User: The target is a DUF2294 domain-containing protein from Leptolyngbyaceae.

Target sequence: MTGSTPTFGQVERTLSQRILALYRAQTGHRLERVTSQIVDHKIVIVLENSVTQPEQLLLGNGKEELAEEIHENLNAVIQPQIRELIEEVVGVSVIDLLSDAKLDTERTGFIALLAEAPRLGDRSGANKNHESRKVS

Starting nanobody binder, numbered sequentially along the chain: QVQLQESGGGLVQPGGSLRLSCAASGSFSSSDIVGWYRQVPGKERELVATILPGDLTVFADSARGRFTISRGNAKNTVYLQMNNLKPEDTAVYYCWSLGLPRRALQTWGQGTQVTVSS

Computed backbone of the complex, before any changes:
């Protein structure tokens, strides 16, 4: 098991897959898609279909404040694990992890600020423009 | 830690009633969310009823008006009363709990079959 440096795309896909698995393990809920993109010293993560069935049921019954409260409690359990997972997969410390959610559109976003830009990629040359790569 | 065991499933005619019970190996915490999912083979599980802290109950549209959910006097039991059953209610019913606020730990029972046959 030697020695190639993973590409940005490989790391982004691994992170997305690990986050999807984490959510399923912690909530039983299957996200539709996780998109992860590394940009300089930051990682942008978007979760699609991130509102669990209990939250959806509450929203459909006009209990919006309670749905928000449940979402916040679930997020509080999950965020530290997201931070740890990012550090494990990317190999760089996370200085800060920001998050917000739109329950009505069922999306959750994270922005991780990294201690340094990850040193990745050994194919097709360097990331000379730093243009984002989509992971799907 | 908590283990859930369902009972009360069986065969019933359309229009009939069944009461499902969910027994926890310990006690449900007052902050736990407890509910019932059902699953038809080949489809994803559907949450049909929940009981929340403060005994607030909410139901999916498919169950509203026909099902009720309640806690037993002991803190280890939750009931799903299903009335006016229809063939489309045929499924395996799972008790489910989610521990809040400290841990979003979910627990599932093994399931009990409900069959509504014409």
């Amino acid at each position: 098991m030697t020695g190639s440096t993973p590409t940005f795309g490989q790391v982004e896909r691994t992170l997305s897959q690990r986050i999807l698995a984490l959510y399923r393990a912690q909530t039983g809920h299957r996200l539709e898609r996780v998109t992860s993109q590394i940009v300089d010293h930051k990682i942008v993560i978007v979760l699609e279909n991130s509102v669990t069935q209990p939250e959806q049921l509450l929203l459909g019954n006009g209990k919006e404040e309670l749905a928000e409260e449940i979402h916040e409690n679930l997020n509080a359990v999950i965020q530290p694990q997201i931070r740890e997972l990012i550090e494990e997969v990317v190999g760089v410390s996370v200085i800060d992890l920001l998050s917000d959610a739109k329950l009505d559109t069922e999306r959750t976003g994270f922005i991780a600020l990294l201690a340094e830009a990850p040193r990745l990629g050994d194919r097709s040359g360097a990331n000379k423009n730093h243009e984002s790569r989509k992971v799907s | 830690q908590v283990q859930l065991q369902e009972s009360g499933g069986g065969l019933v005619q359309p229009g009939g009633s069944l009461r499902l019970s969910c027994a926890a190996s310990g006690s449900f915490s007052s902050s736990d969310i407890v509910g019932w999912y059902r699953q038809v083979p080949g489809k994803e599980r559907e949450l049909v009823a929940t009981i929340l802290p403060g005994d607030l109950t909410v139901f999916a549209d498919s169950a509203r008006g026909r099902f009720t959910i309640s806690r037993g006097n002991a803190k280890n039991t939750v009931y799903l009363q299903m009335n006016n059953l229809k063939p489309e209610d045929t499924a395996v019913y799972y008790c489910w709990s989610l521990g809040l606020p400290r841990r979003a730990l979910q627990t599932w029972g093994q399931g009990t079959q409900v069959t509504v046959s014409s």

Advisor: Every structure and binding effect discussed here is predicted by computation, not measured.

User: The first step is Val58Tyr, in the binder's CDR2. What happens?

Advisor: Predicted affinity is lower, so the starting design stays. Valine rests against the target's Leu57, Leu58 and Asn61, while tyrosine keeps only Leu57. The long aromatic side chain probably fits this helical surface less well.

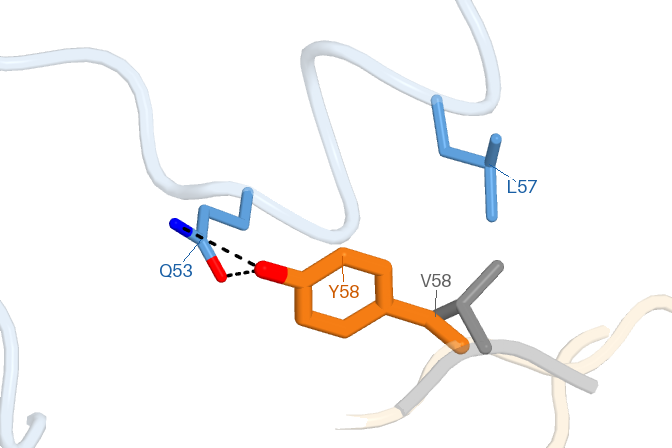
Val58Tyr near target Gln53 and Leu57, with the old binder overlaid on the new pose (old side chain gray, new orange, target blue). The close-ups each come from a single predicted structure, whose polar contacts are dashed; the text goes by what most predictions agree on, which may be fewer bonds.

User: What about Leu98Tyr, in CDR3?

Advisor: The calculation disfavors it, and it is dropped. Leucine makes a nonpolar contact with the target's Leu74. With tyrosine, the binder cannot be placed reliably, so a poor fit for the larger, hydroxyl-bearing ring is only a guess.

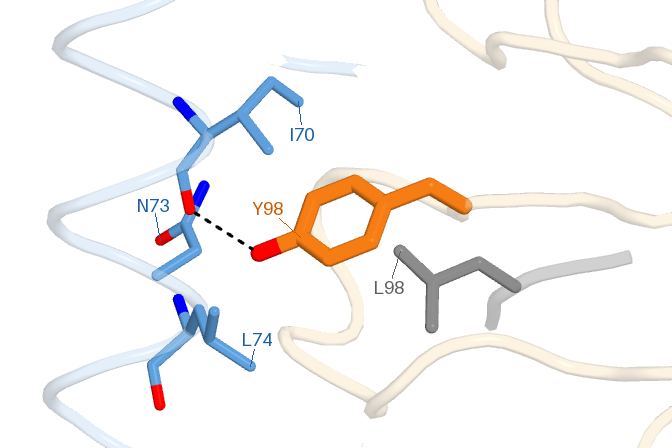
Leu98Tyr with target Ile70, Asn73 and Leu74.

User: And Thr50Phe, in CDR2?

Advisor: The predicted effect is positive, making this the best design so far. Threonine only grazes the target's Leu57, whereas phenylalanine lies against Pro54, Leu57 and Leu58, plausibly shielding that nonpolar patch from water.

Elsewhere, binder Glu44 gains a salt bridge to target Arg30. Hydrogen bonds also appear from the backbone of binder Arg102 to target Asn73, and from binder Gln106 to the backbone of target Thr27.

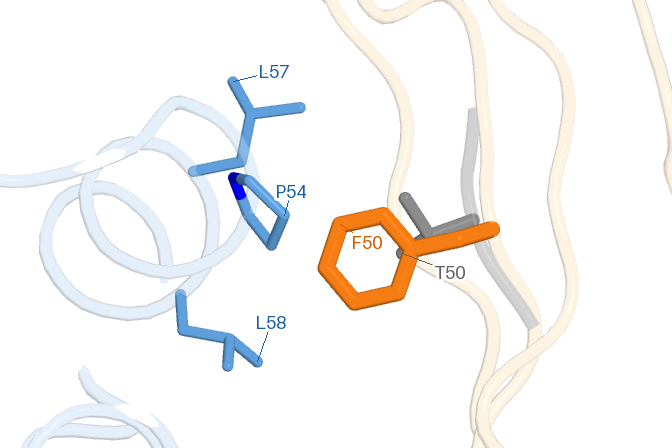
Thr50Phe with target Pro54, Leu57 and Leu58.

User: With Phe50 in place, how does Leu98Lys fare?

Advisor: Predicted affinity is far lower, and leucine stays. In this design it sits lightly against the target's Ile70 and Leu74. The lysine variant has no dependable pose, but a charge beside those nonpolar residues is likely to be costly.

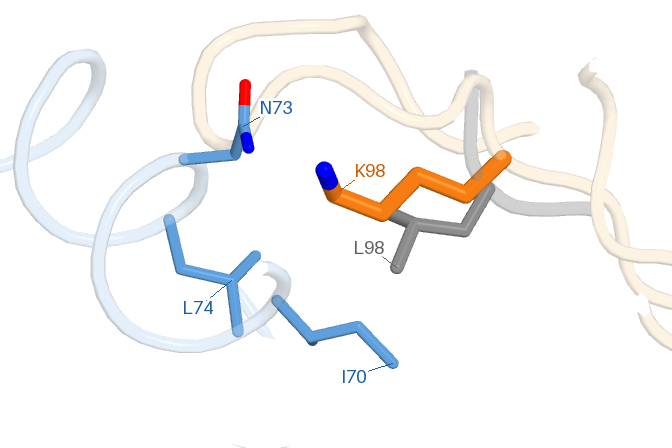
Leu98Lys overlaid on the earlier pose, near target Ile70, Asn73 and Leu74.

User: What does Leu98Arg do?

Advisor: It is strongly disfavored by the calculation and is discarded. Leucine's light contact with target Ile70 and Leu74 again gives way to an uncertain pose. Arginine is long and positively charged, so it may share lysine's difficulty.

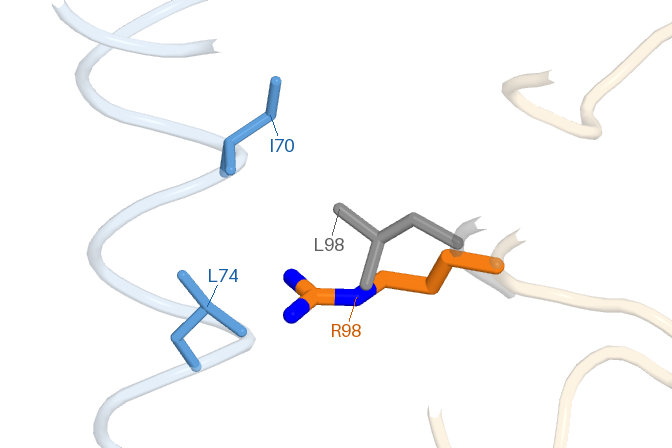
Leu98Arg overlaid on the earlier pose, near target Ile70 and Leu74.

User: And Leu98Thr?

Advisor: The predicted effect is strongly negative, so Leu98 remains. Threonine makes no consistent contact with the target, and the binder's Arg102 loses its backbone hydrogen bond to target Asn73.

Since threonine is small and uncharged, bulk and charge cannot be the whole explanation. Leucine's shape and nonpolar character together seem to matter, perhaps also in supporting CDR3.

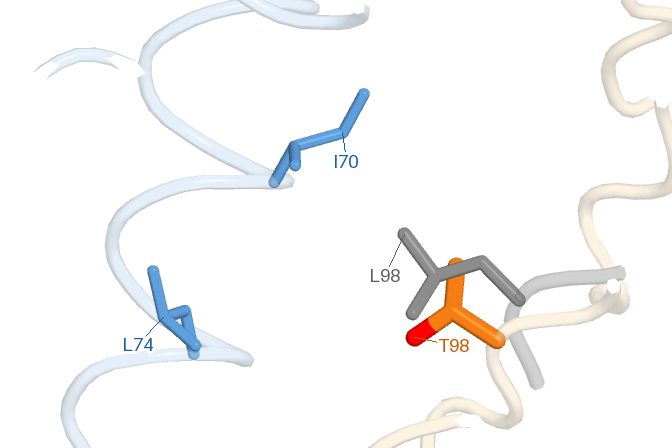
Leu98Thr with target Ile70 and Leu74.

User: What comes of Phe59Tyr, in CDR2?

Advisor: Predicted affinity is about the same, and the swap is not kept. Either ring just brushes the target's Leu57 and Asn61, so the added hydroxyl seems to have little to do. Binder Arg64 gains a hydrogen bond to target Asn61 and binder Leu98 settles against target Leu74, while binder Arg102 loses its backbone bond to target Asn73.

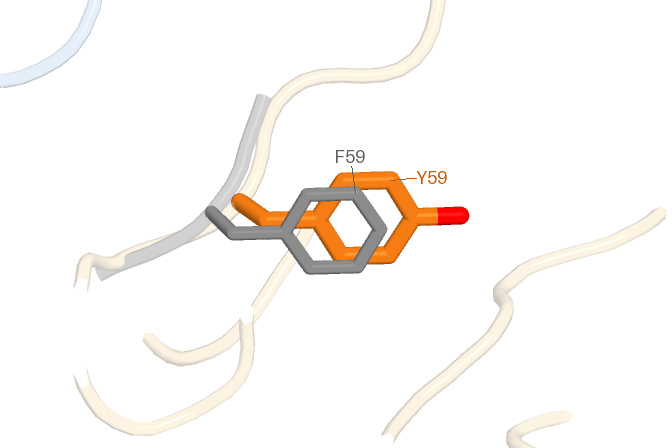
Phe59Tyr, with no target residue close enough to be drawn.

User: Suppose Leu98Lys and Leu100Ile are made together in CDR3.

Advisor: The calculation strongly disfavors the pair, and neither is kept. Beforehand, Leu98 lightly touches target Ile70 and Leu74, and Leu100 leans on target Asn73. Afterward, no trustworthy pose emerges. Leu98Lys alone already has a large predicted cost, so this says little about Ile100.

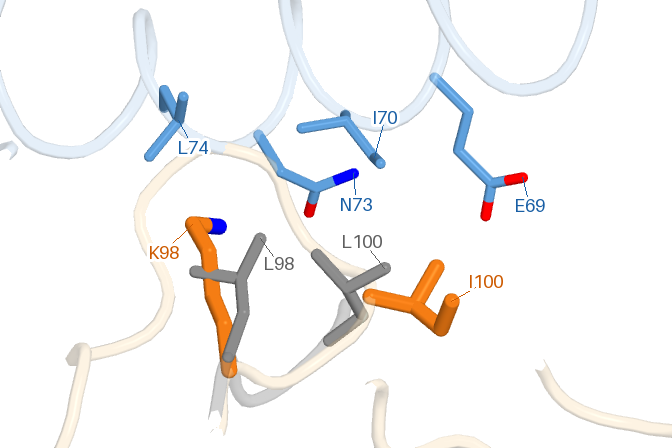
Leu98Lys and Leu100Ile overlaid on the earlier pose, near target Glu69, Ile70, Asn73 and Leu74.

User: How about Val58Ile?

Advisor: The predicted effect is neutral, so valine stays. Here valine contacts only the target's Leu57, and the slightly longer isoleucine also reaches Leu58 and Asn61. A compact, branched side chain seems to suit the spot, but the extra contacts bring no evident gain.

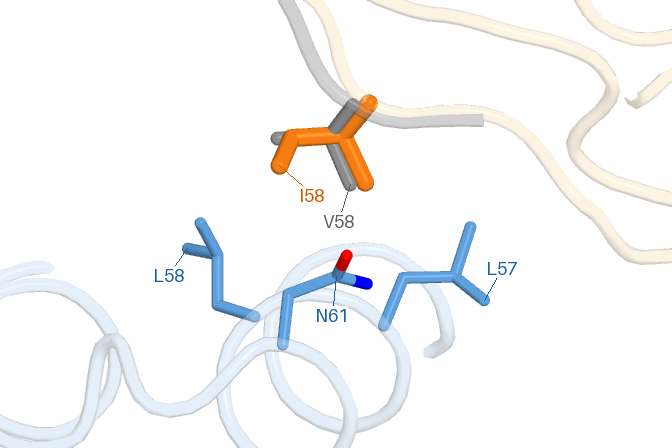
Val58Ile with target Leu57, Leu58 and Asn61.

User: What happens with Arg102Glu, a charge reversal in CDR3?

Advisor: Predicted affinity hardly changes, and Arg102 is retained. Its backbone bond to target Asn73 disappears, and glutamate finds no lasting partner. Meanwhile, binder Ala60 and Leu98 gain contact with target Leu57 and Leu74 respectively, and binder Arg64 hydrogen-bonds to target Asn61. These may offset the loss, and the charge at this position appears to matter little.

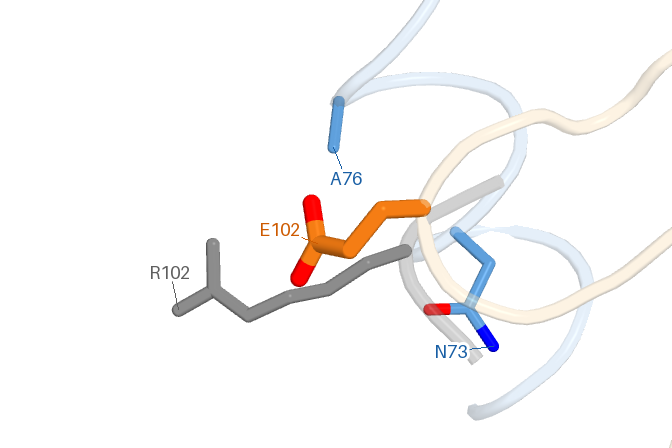
Arg102Glu with target Asn73 and Ala76.

User: And Leu100His with Ala104Gln, both in CDR3?

Advisor: Together they have a negative predicted effect and are set aside. Leu100 rests on target Asn73, but histidine holds no steady contact. Ala104 fits against target Leu74 and Val77, whereas glutamine only skims Val77.

Binder Pro101 gains contact with target Asn73, but the hydrogen bonds from binder Arg102 to that residue and from binder Gln106 to target Thr27 are lost. More polar side chains may suit this largely nonpolar helix face poorly, though neither swap can be blamed individually.

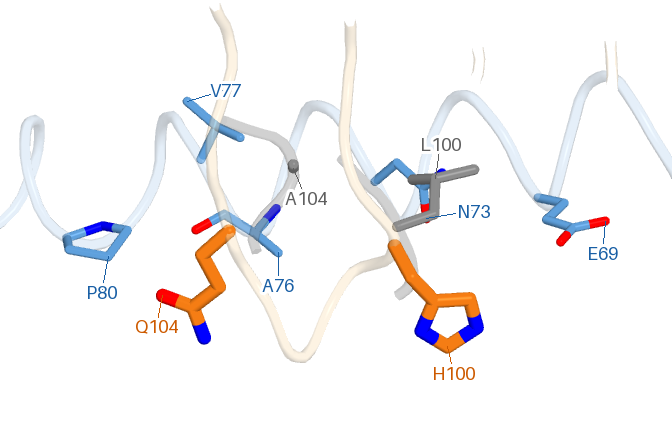
Leu100His and Ala104Gln near target Glu69, Asn73, Ala76, Val77 and Pro80, with the old binder overlaid on the new pose.

User: What about Leu56Asp in CDR2 with Pro101Arg in CDR3?

Advisor: The calculation favors the pair, and both join the best design so far. Leu56 merely lies against the target's Lys63, while aspartate forms a salt bridge with it. Pro101 barely reaches target Asn73, while arginine forms a salt bridge with target Glu69.

Binder Leu52 also gains contact with target Lys63 and Leu66. Binder Leu100 shifts from target Asn73 to Leu66, and binder Arg102 loses its backbone bond to Asn73. Matching charges is a plausible reason for the gain, but this step cannot divide the credit.

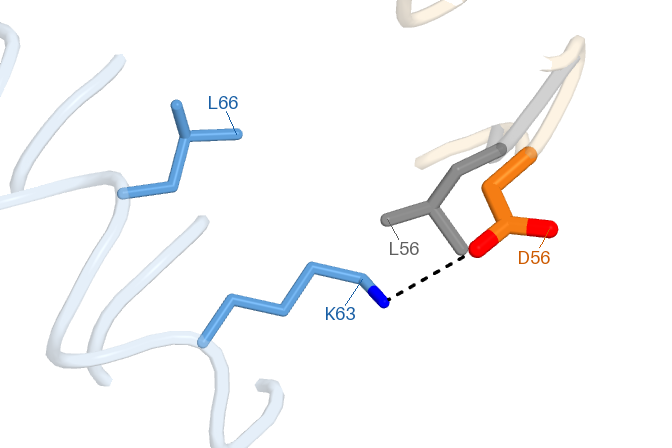
Leu56Asp with target Lys63 and Leu66.

User: How does Phe50Trp fare on that design?

Advisor: Predicted affinity falls sharply, so Phe50 stays. Phenylalanine covers the target's Pro54, Leu57 and Leu58, but with tryptophan the binder's placement becomes uncertain. The double ring may be too large for the space.

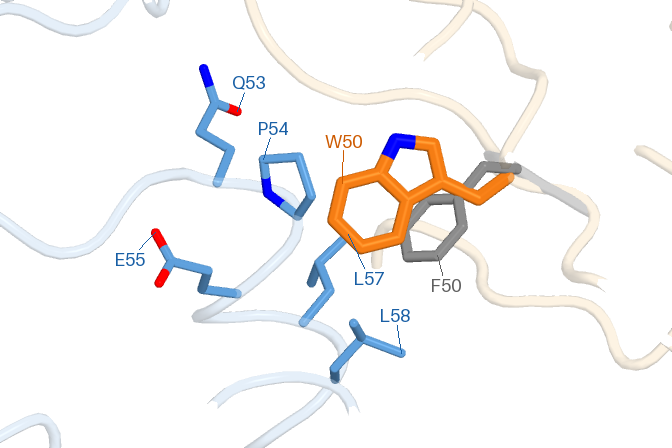
Phe50Trp overlaid on the earlier pose, near target Gln53, Pro54, Glu55, Leu57 and Leu58.

User: And Leu52Ile, in CDR2?

Advisor: Predicted affinity is higher, and Ile52 becomes part of the best design so far. Both isomers contact the target's Leu58, Lys63 and Leu66, and binder Leu100 actually loses its contact with target Leu66 and a backbone bond to target Asn73. The contacts do not explain the gain. Isoleucine's branching closer to the backbone may simply fit better.

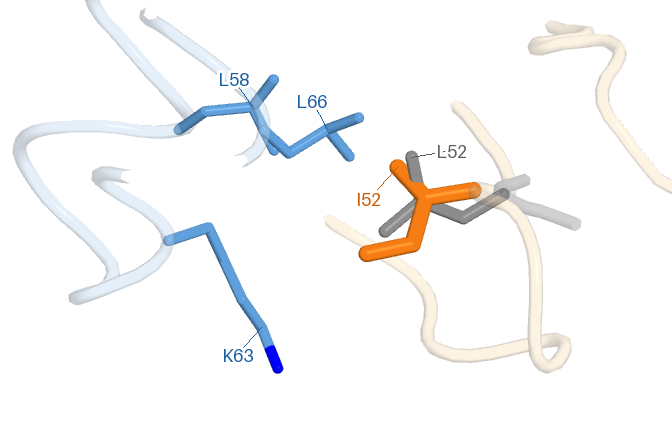
Leu52Ile with target Leu58, Lys63 and Leu66.

User: What does Val58Ile do with Ile52 present?

Advisor: The calculation again shows no clear preference, and valine is kept. Isoleucine retains the contact with target Leu57 and adds Asn61, suggesting that the two residues are roughly interchangeable here.

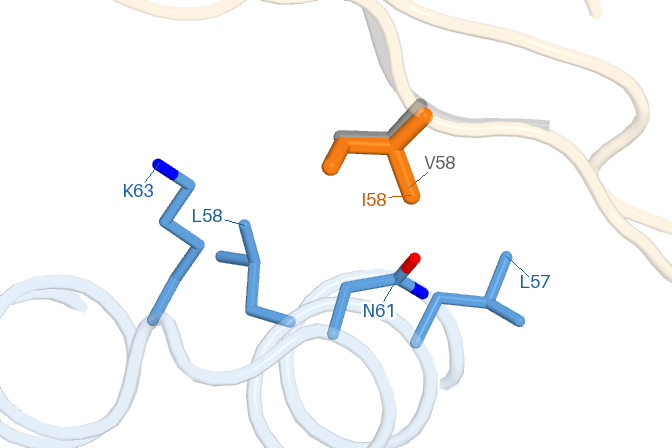
Val58Ile with target Leu57, Leu58, Asn61 and Lys63.

User: What about Arg101Gly?

Advisor: The predicted effect is negligible, and arginine stays. The salt bridge to target Glu69 goes, and glycine makes a backbone hydrogen bond to target Asn73 instead. Either that bond compensates or the salt bridge contributes little. This hints that Asp56 matters more in the earlier pair, though that swap is never tested alone.

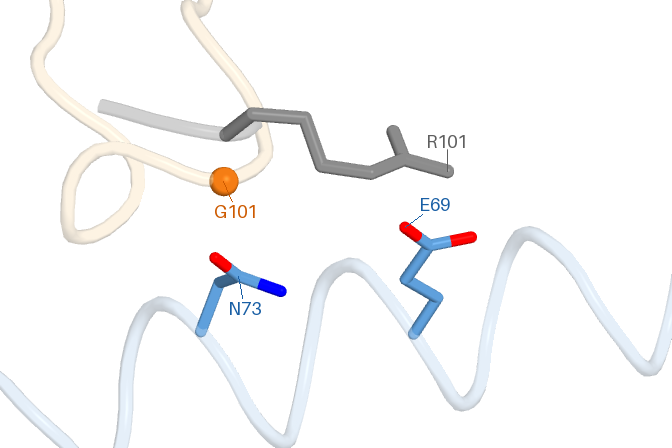
Arg101Gly with target Glu69 and Asn73.

User: And Phe50Thr together with Gly99Pro, in CDR3?

Advisor: Predicted affinity is essentially unchanged, so neither swap is adopted. Threonine gives up phenylalanine's coverage of target Pro54, Leu57 and Leu58, keeping only a faint touch on Leu57. Gly99 has no regular partner, while proline's backbone accepts a hydrogen bond from target Asn73.

Binder Ile33 gains contact with target Leu66, and binder Val58 with target Leu58 and Asn61. Binder Ile52 loses target Leu58, and binder Ala104 loses target Asn73 and Leu74. Proline may stiffen CDR3 and offset the missing ring, or Phe50 may matter less by now. The paired swaps leave this open.

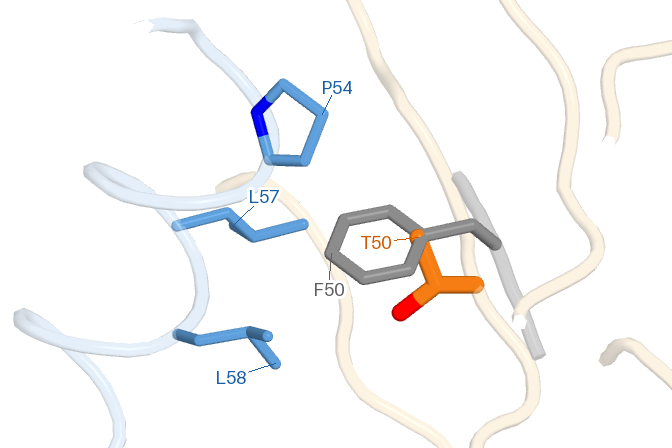
Phe50Thr with target Pro54, Leu57 and Leu58.

User: Which design is best overall?

Advisor: The one carrying Thr50Phe, Leu52Ile, Leu56Asp and Pro101Arg. Its predicted affinity is far higher than the starting design's, and its interface is modelled with confidence.

Final sequence: QVQLQESGGGLVQPGGSLRLSCAASGSFSSSDIVGWYRQVPGKERELVAFIIPGDDTVFADSARGRFTISRGNAKNTVYLQMNNLKPEDTAVYYCWSLGLRRRALQTWGQGTQVTVSS

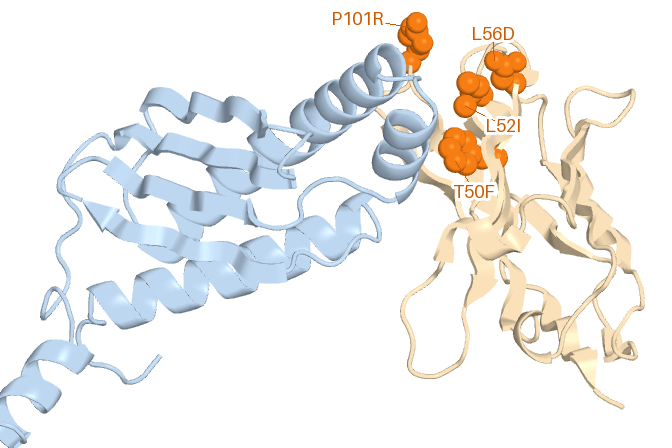
The whole final complex, with the target pale blue, the binder pale orange and the side chains that differ from the start as orange spheres.

User: What does this target want from a binder?

Advisor: The predictions favor well-fitted nonpolar side chains on two helical patches. The target's Pro54, Leu57 and Leu58 are covered by binder Leu47, Phe50, Ile52, Val58 and Trp96. Phenylalanine is favored over threonine at 50 when swapped alone, isoleucine beats leucine at 52, and valine or isoleucine serves at 58.

The target's Ile70, Asn73 and Leu74 meet binder Ile33, Leu100 and Ala104. Nearby, binder position 98 prefers leucine to every replacement tried, despite its modest contacts.

Polar contacts complete the modelled interface. Binder Asp56 pairs with target Lys63, and binder Arg101 with target Glu69, although glycine does about as well at 101. Binder Glu44 pairs with target Arg24 and Arg30, the backbones of binder Arg45 and Leu47 bond to target Gln53, and binder Gln106 bonds to target Thr27. These contacts, like those of Ile33 and Trp96, are not tested by any swap at Glu44, Arg45, Leu47, Gln106 or those two positions.

The predictions argue against tryptophan at binder position 50, tyrosine at 58, charged or polar residues at 98, and histidine at 100 combined with glutamine at 104. They reward fit and matching chemistry more reliably than added bulk or extra contacts.